The target was the DbpA domain-containing protein from Tenebrionidae.

Target sequence, possibly a single domain of the protein: MGVADTKRTKLYLRLPERIVEEQQIKELHPAIARVALPRQKSRRWCTVEVDSDEVKAVVKELKSVRVNGKRVFVKVLKKEAKEADLTSLREQQ

Starting nanobody, numbered sequentially along the chain: QVQLQESGGGLVQAGGSLRLSCAASGNIADLLIGGWYRQAPGKERELVASIWSSGSANYADSVKGRFTISRDNAKNTVYLQMNSLKPEDTAVYYCAAAKYLDLSGGRWRTGNYDYWGQGTQVTVSS

Co-folded model of the target and the binder:
Amino acid sequence: MGVADTKRTKLYLRLPERIVEEQQIKELHPAIARVALPRQKSRRWCTVEVDSDEVKAVVKELKSVRVNGKRVFVKVLKKEAKEADLTSLREQQ
Amino acid sequence: QVQLQESGGGLVQAGGSLRLSCAASGNIADLLIGGWYRQAPGKERELVASIWSSGSANYADSVKGRFTISRDNAKNTVYLQMNSLKPEDTAVYYCAAAKYLDLSGGRWRTGNYDYWGQGTQVTVSS
């Protein structure tokens, strides 16, 4: 099986503080491949992509990350996650 | 408590290689991230490389392509393979490990690791 066949999985992340730039999210874990930030500047959430075979490890390890002493919220999104689903996750805060 | 013991430092000619080892002992079950920092005289301690228990690794730009961090979970040991060494790599190298990683301002900070080794000198002569 070639490297090009690796599937990606989206994760929803919410930080305990405002996300200023994409680099903040990339520093949470080296396996984070892509970051998608909401347009709203007051955002505290984003989605990221990780290789699907790394999801369990990344989720476990992100539970060990703190930002100013507070935990990061992580949720694995379904394969077909849509913008409406992401809005619902934001409102659950 | 956790003890970290570094080994493998020394004197080497430019272009040469060294392999640093960091063996962890004690209450290590919750350690999820380890890394190497270095400090040259008159400079601040800087990150060289870090590695999660999963094997996911991060590198400083100045060492990418030349240094490789790895871990052997069975031996509770983290390694730093340093190739193509330059005089600018001369520093005391410190092993660090943490149960949790606390980020502030979106960057790793010196001192956010829970445990540190004593340091091992690496000297690269021209």

All structures and effects on binding were computed from predictions of the interface, and none was measured.

## Step 1: Trp52 and Asp102

With p.Trp52Arg and p.Asp102Leu together, the predicted interface was less stable than that of the starting design, which remained the reference. In the binder's CDR2, Trp52 had rested against target His29, Pro30, Glu61 and Val65. In CDR3, Asp102 had contacted target Arg66 and Asn68 and hydrogen-bonded to the backbone of Asn68 and Gly69. The variant could not be placed reliably, and the two effects could not be separated.

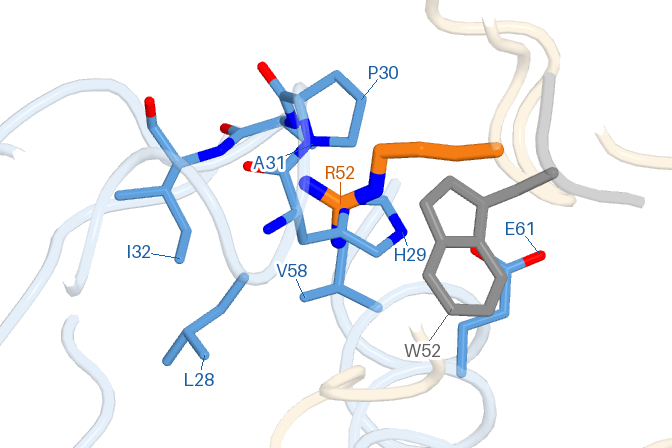
The p.Trp52Arg replacement laid onto the earlier pose near target His29, Pro30 and Glu61, with the old side chain gray, the new one orange and target residues blue. In every panel, a dashed line is a polar contact in that particular model; only those that persist from model to model count as bonds in the text.

## Step 2: Trp52

The computed call for p.Trp52Tyr was that binding was essentially flat, and the reference was unchanged. Tyrosine kept the contacts with target His29, Pro30, Glu61 and Val65 and added a hydrogen bond to the Leu28 backbone. Binder Ser104 also settled against target Asn68. Either aromatic ring appeared able to cover this patch.

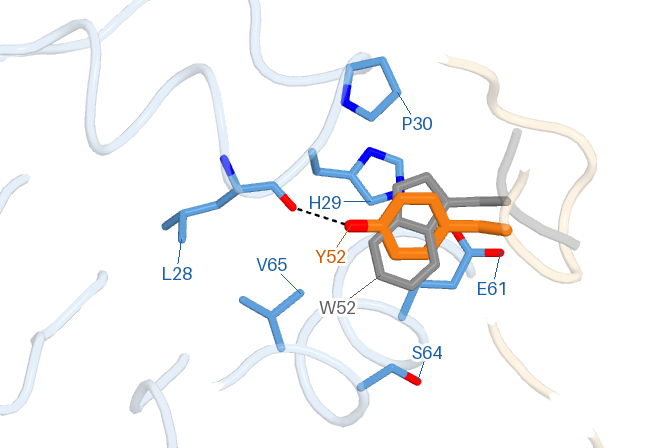
The p.Trp52Tyr replacement beside target Leu28, His29, Pro30, Glu61 and Val65.

## Step 3: Tyr100

The p.Tyr100Ile replacement in CDR3 tightened the binder's predicted hold on the target, and this variant became the reference. Isoleucine lay against target Ser64 and Arg66, as tyrosine had, so the contacts did not explain the gain. Its branched side chain favors an extended backbone, which may have helped neighboring Leu101 pair with the target's strand.

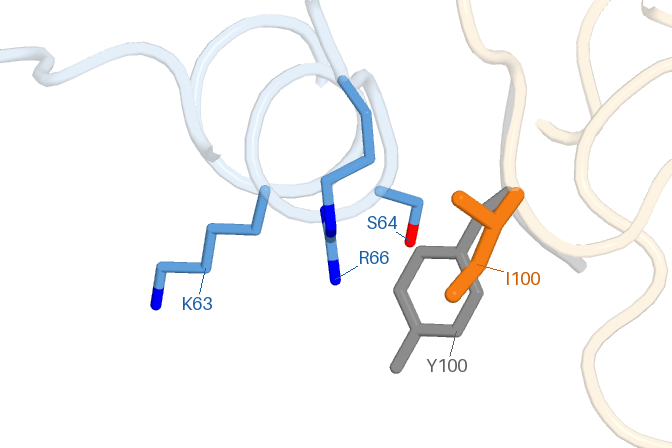
The p.Tyr100Ile replacement beside target Ser64 and Arg66.

## Step 4: Trp52

After p.Trp52Arg alone, the modelled interface was much less stable, and the replacement was dropped. Tryptophan had covered target Leu28, His29, Pro30, Glu61 and Val65, whereas arginine yielded no dependable binding geometry. Although arginine could in principle pair with Glu61, a flexible, charged chain was probably a poor substitute for a broad ring on this partly nonpolar surface.

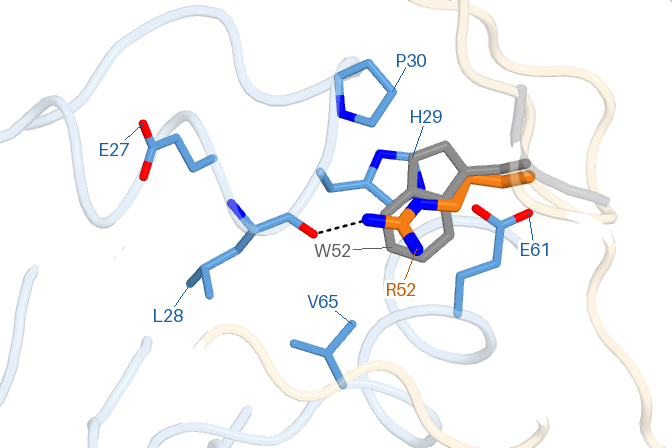
The p.Trp52Arg replacement near target Leu28, His29, Pro30, Glu61 and Val65.

## Step 5: Trp52

For p.Trp52Asp, predicted binding was sharply down, and the reference stood. The position of the binder on the target became uncertain. Aspartate was presumably too short to span the patch from target Leu28 to Val65, and its charge would sit near Glu61. Since both charges had fared badly here, loss of the ring was the likely common cause.

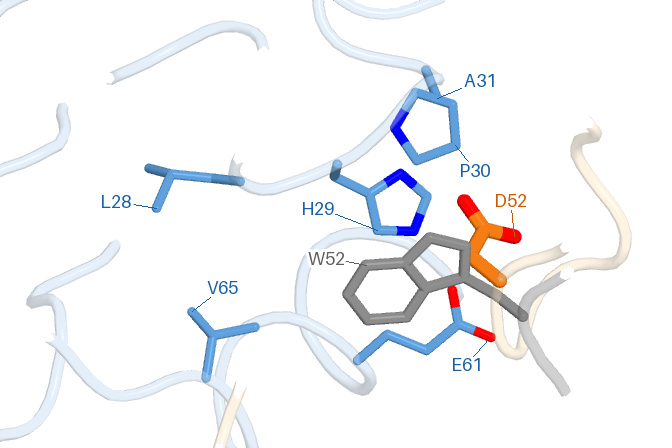
The p.Trp52Asp replacement laid onto the earlier pose near target His29, Pro30 and Glu61.

## Step 6: Ser53

The p.Ser53Gly replacement in CDR2 left the predicted hold about as it was and was not adopted. Serine had hydrogen-bonded to Glu61 on a target helix, and glycine reached the same residue through its backbone. The main chain could apparently stand in for the hydroxyl.

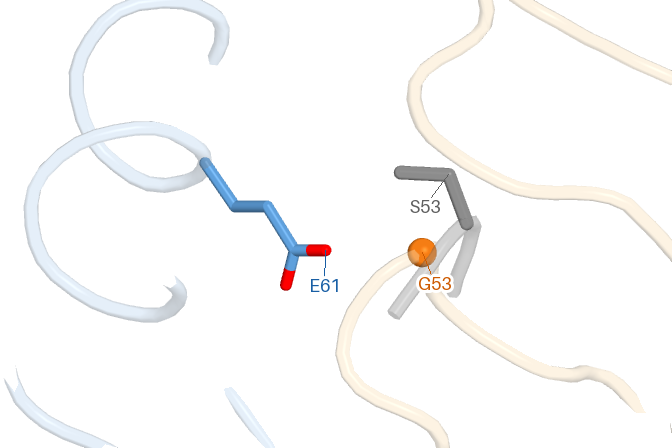
The p.Ser53Gly replacement beside target Glu61.

## Step 7: Asp102

With p.Asp102Glu, the computed interface was more stable, and the variant became the reference, now carrying Ile100 and Glu102. Glutamate kept the contact with target Arg66 and the hydrogen bonds to the Asn68 and Gly69 backbone, and it also leaned on Asn68. Binder Gly105 gained a backbone hydrogen bond to Asn68 as Ser104 lost its bond there, and binder Trp108 met target Gln24. The extra methylene may have let CDR3 settle more closely while keeping an acid near Arg66.

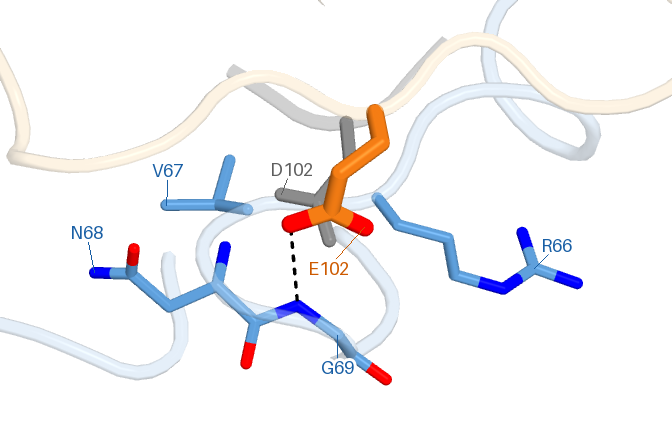
The p.Asp102Glu replacement beside target Arg66, Asn68 and Gly69.

## Step 8: Leu103

The prediction for p.Leu103Ile in CDR3 was that binding went down, so leucine stayed. Both isomers touched target Leu28 and Val65 and formed main-chain hydrogen bonds with Arg66 and Asn68. Binder Ser53 gained a backbone bond to target Glu61, while binder Trp108 lost contact with target Gln24. Branching closer to the backbone may have fitted less well, though the contacts gave little explanation.

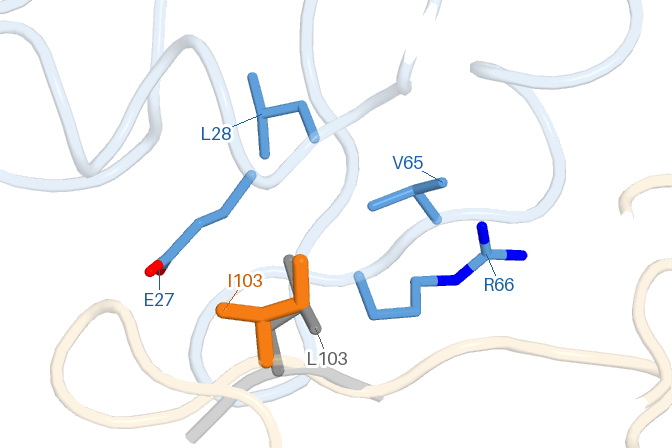
The p.Leu103Ile replacement beside target Leu28, Val65 and Arg66.

## Step 9: Lys99

The p.Lys99Thr replacement in CDR3 loosened the modelled hold and was set aside. Lysine had only grazed target Ser64, and threonine made no persistent contact. Further along the loop, Gly105 lost its bond to target Asn68 and Trp108 parted from target Gln24. This suggested that Lys99 acted indirectly, by supporting the shape of CDR3.

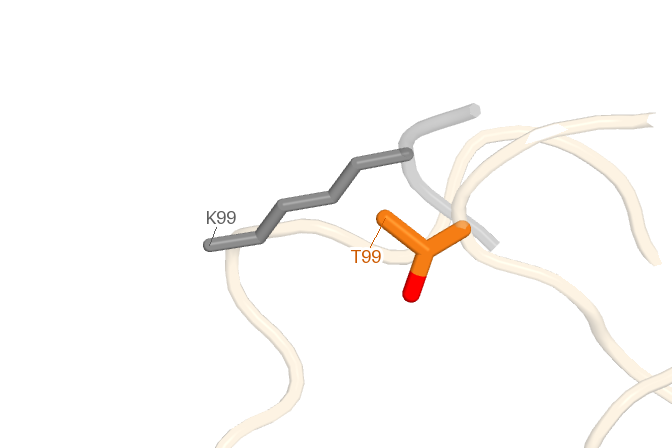
The p.Lys99Thr replacement, with no target residue close enough to be drawn.

## Step 10: Trp52 and Asn58

After p.Trp52Asn and p.Asn58Leu, both in CDR2, the predicted interface was far less stable, and neither was kept. Both original residues had touched target Pro30, and the variant had no well-defined placement. Removal of the ring at position 52 fitted the earlier pattern, but a contribution from Leu58 could not be excluded.

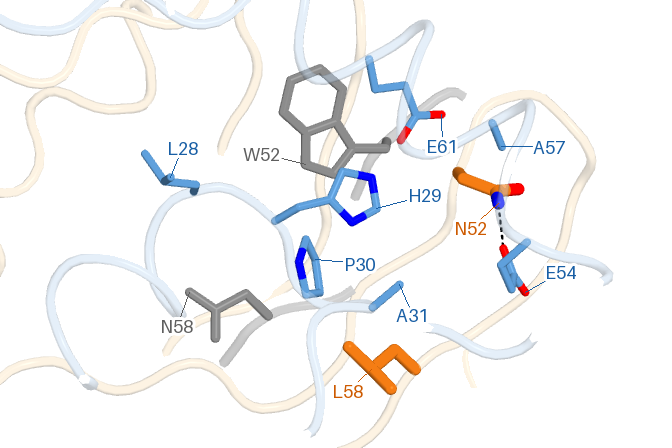
The p.Trp52Asn and p.Asn58Leu replacements near target His29, Pro30 and Glu61.

## Step 11: Gly105

The computed call for p.Gly105Asp in CDR3 was that binding was down, and the reference was retained. Glycine had hydrogen-bonded through its backbone to target Asn68. Aspartate lacked that bond and brought a negative charge close to target Glu17. Repulsion plausibly added to the cost of giving up glycine's flexibility.

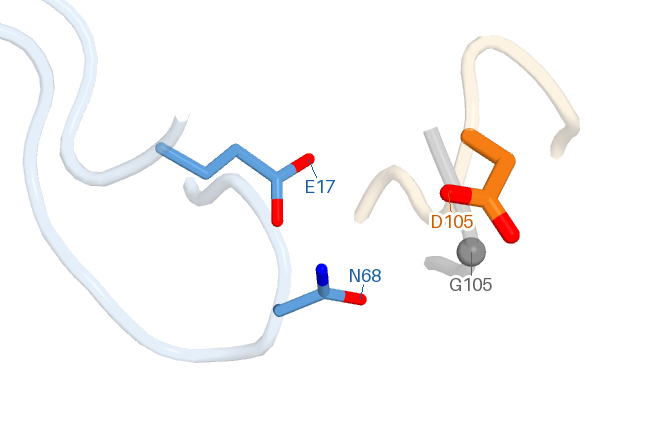
The p.Gly105Asp replacement near target Glu17 and Asn68.

## Step 12: Gly105

The p.Gly105Leu replacement left the predicted hold looser and was not carried forward. Leucine reached target Gln24, but the backbone bond to Asn68 was absent and binder Trp108 lost its own contact with Gln24. Because an uncharged residue also fared worse, the loop probably needed the small size or backbone freedom of glycine.

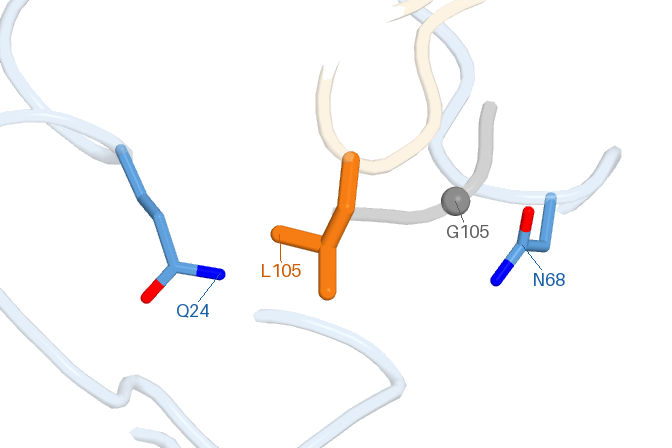
The p.Gly105Leu replacement near target Gln24 and Asn68.

## Step 13: Ser54 and Leu103

With p.Ser54Asn and p.Leu103Ile, the modelled interface was much less stable, and the reference stood. In CDR2, Ser54 had hydrogen-bonded to target Glu61 through both backbone and side chain. The variant could not be positioned with confidence. Ile103 alone had cost less in step 8, so Asn54 probably added to the loss, perhaps by disturbing the fit around Glu61.

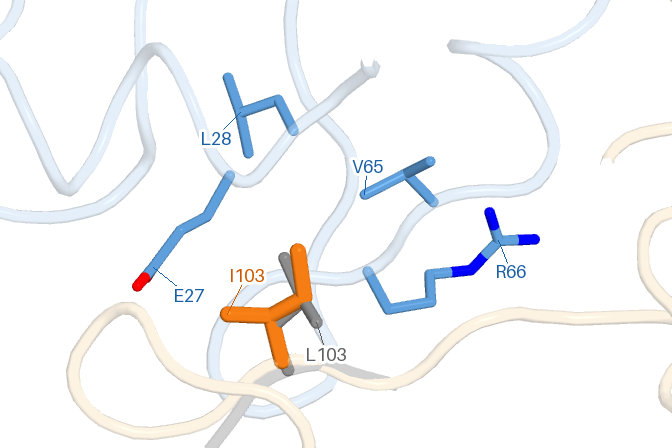
The p.Leu103Ile replacement near target Leu28, Val65 and Arg66.

## Step 14: Ser54 and Glu102

For p.Ser54Tyr with p.Glu102Leu, predicted binding was steeply down, and both were discarded. No reliable arrangement of the complex emerged. Tyrosine put a bulky ring where serine had bonded to target Glu61, and leucine removed the carboxylate that had engaged the backbone of target Asn68 and Gly69. Either could have been responsible.

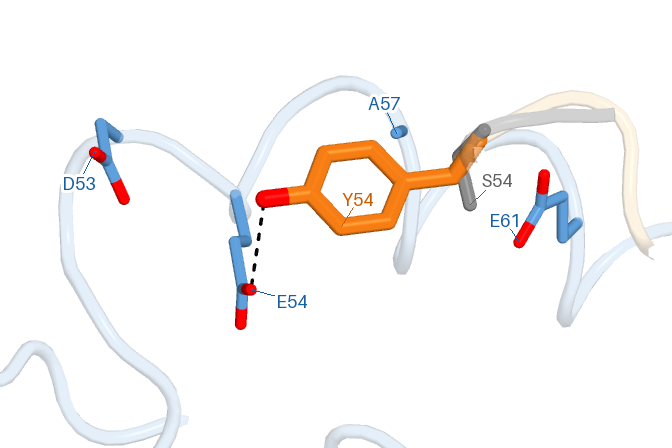
The p.Ser54Tyr replacement near target Glu54, Ala57 and Glu61.

## Step 15: Ile100

The p.Ile100Pro replacement greatly loosened the computed hold, so isoleucine stayed. It had lain against target Ser64 and Arg66, whereas the proline variant found no trustworthy placement. Proline restricts the backbone and lacks an amide hydrogen, and it probably distorted the segment where binder Leu101 paired with those same target residues.

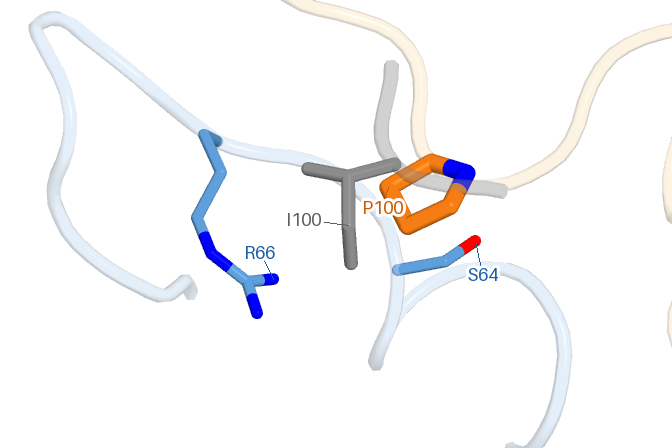
The p.Ile100Pro replacement near target Ser64 and Arg66.

## Step 16: Ile100 and Gly106

After p.Ile100Asn and p.Gly106Leu in CDR3, the predicted interface was more stable, and the variant became the reference, carrying Asn100, Glu102 and Leu106. Asn100 exchanged isoleucine's contacts for a hydrogen bond to target Arg66. Gly106 had only brushed target Gln24, but leucine nestled among Leu15, Ile19, Gln24 and Leu28 and bonded to Gln24 through its backbone.

Binder Trp52 and Asn58 gained hydrogen bonds to the backbone of target Leu28 and Glu27, respectively, and binder Leu103 reached target Val67. Trp52 lost contact with target Pro30, and Glu102 with target Asn68. Covering a hydrophobic patch was a plausible source of the gain, but neither replacement was tested alone.

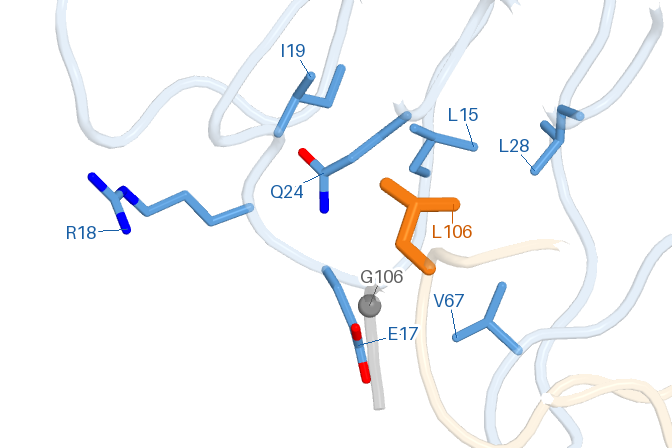
The p.Gly106Leu replacement among target Leu15, Ile19, Gln24 and Leu28.

## Step 17: Asn100 and Glu102

The computed call for p.Asn100Ile with p.Glu102Asn was that binding was down, and the reference was kept. Ile100 again lay against target Ser64 and Arg66, without asparagine's hydrogen bond. Asn102 still touched Arg66 and bonded to the target's Gly69 backbone, but carried no charge. Binder Leu106 reached target Val67, while Trp52, Leu101 and Leu103 lost interactions with target Leu28, Val65 and Val67, respectively. Weaker polar pairing with Arg66, from either replacement, may have contributed.

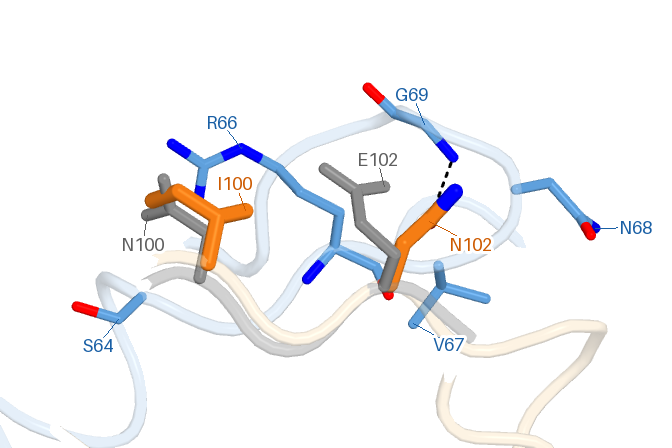
The p.Glu102Asn and p.Asn100Ile replacements beside target Ser64, Arg66 and Gly69.

## Step 18: Trp108

The p.Trp108Ile replacement in CDR3 left the predicted hold far looser and was dropped. Tryptophan had rested on target Glu27, whereas isoleucine only skimmed Leu28. Binder Trp52 and Asn58 lost their bonds to the target backbone, and Leu106 left target Ile19. New contacts from binder Leu32 to target Glu61 and Ser64, and from Trp52 to Pro30, did not compensate. The large ring may have braced the binder against the Glu27 helix.

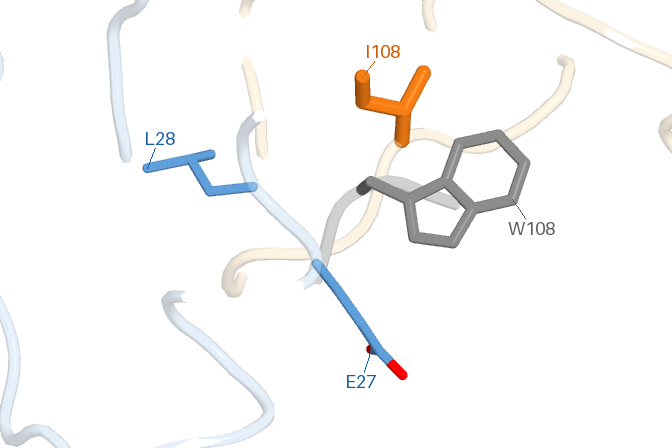
The p.Trp108Ile replacement near target Glu27 and Leu28.

## Step 19: Leu31 and Ala57

With p.Leu31Phe in CDR1 and p.Ala57Thr in CDR2, the modelled interface was much less stable, and neither was adopted. Position 31 made no lasting target contact before or after, and position 57 stayed at the fringe of target Pro30, so direct contacts did not explain the loss. Binder Leu32 and Trp52 gained the same contacts as in step 18, Trp52 and Asn58 again lost their bonds to the target backbone, and Leu103 left target Val67. One or both larger side chains may have shifted the loops.

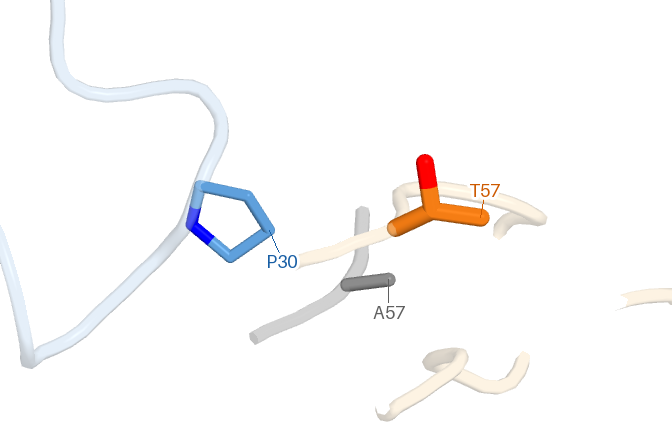
The p.Ala57Thr replacement near target Pro30.

## What the predictions favored

The best design came from step 16 and differed from the start by p.Tyr100Asn, p.Asp102Glu and p.Gly106Leu. Its interface was modelled with confidence, and its predicted binding was far better than that of the starting nanobody.

Final sequence: QVQLQESGGGLVQAGGSLRLSCAASGNIADLLIGGWYRQAPGKERELVASIWSSGSANYADSVKGRFTISRDNAKNTVYLQMNSLKPEDTAVYYCAAAKNLELSGLRWRTGNYDYWGQGTQVTVSS

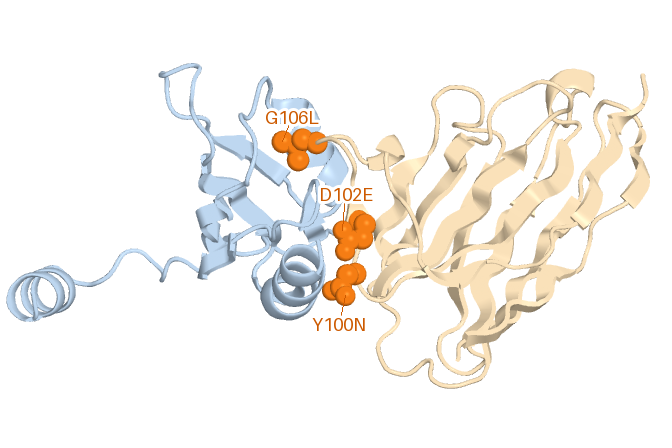
The whole final complex, with the target pale blue, the binder pale orange and the side chains that differ from the start shown as orange spheres.

In CDR3, the predictions favored main-chain pairing of Leu101 and Leu103 with the target segment from Ser64 to Asn68, with leucine preferred over isoleucine at 103. Beside target Arg66, they favored glutamate at 102. At 100, isoleucine outperformed tyrosine, while asparagine was favored only together with Leu106, which covered target Leu15, Ile19 and Leu28. Glycine at 105, lysine at 99 and the large ring of Trp108 against target Glu27 were each preferred to the alternatives tried.

In CDR2, they favored an aromatic residue at 52, tryptophan or tyrosine, over target His29 and Val65, with small hydrogen-bond donors at 53 and 54 facing target Glu61.

The predictions argued against charged or small polar residues at 52, proline at 100, and an acid or a bulky side chain at 105. Larger residues at 31, 54 and 57 and leucine at 58 or 102 appeared only in unfavorable pairs, so their individual costs remained uncertain.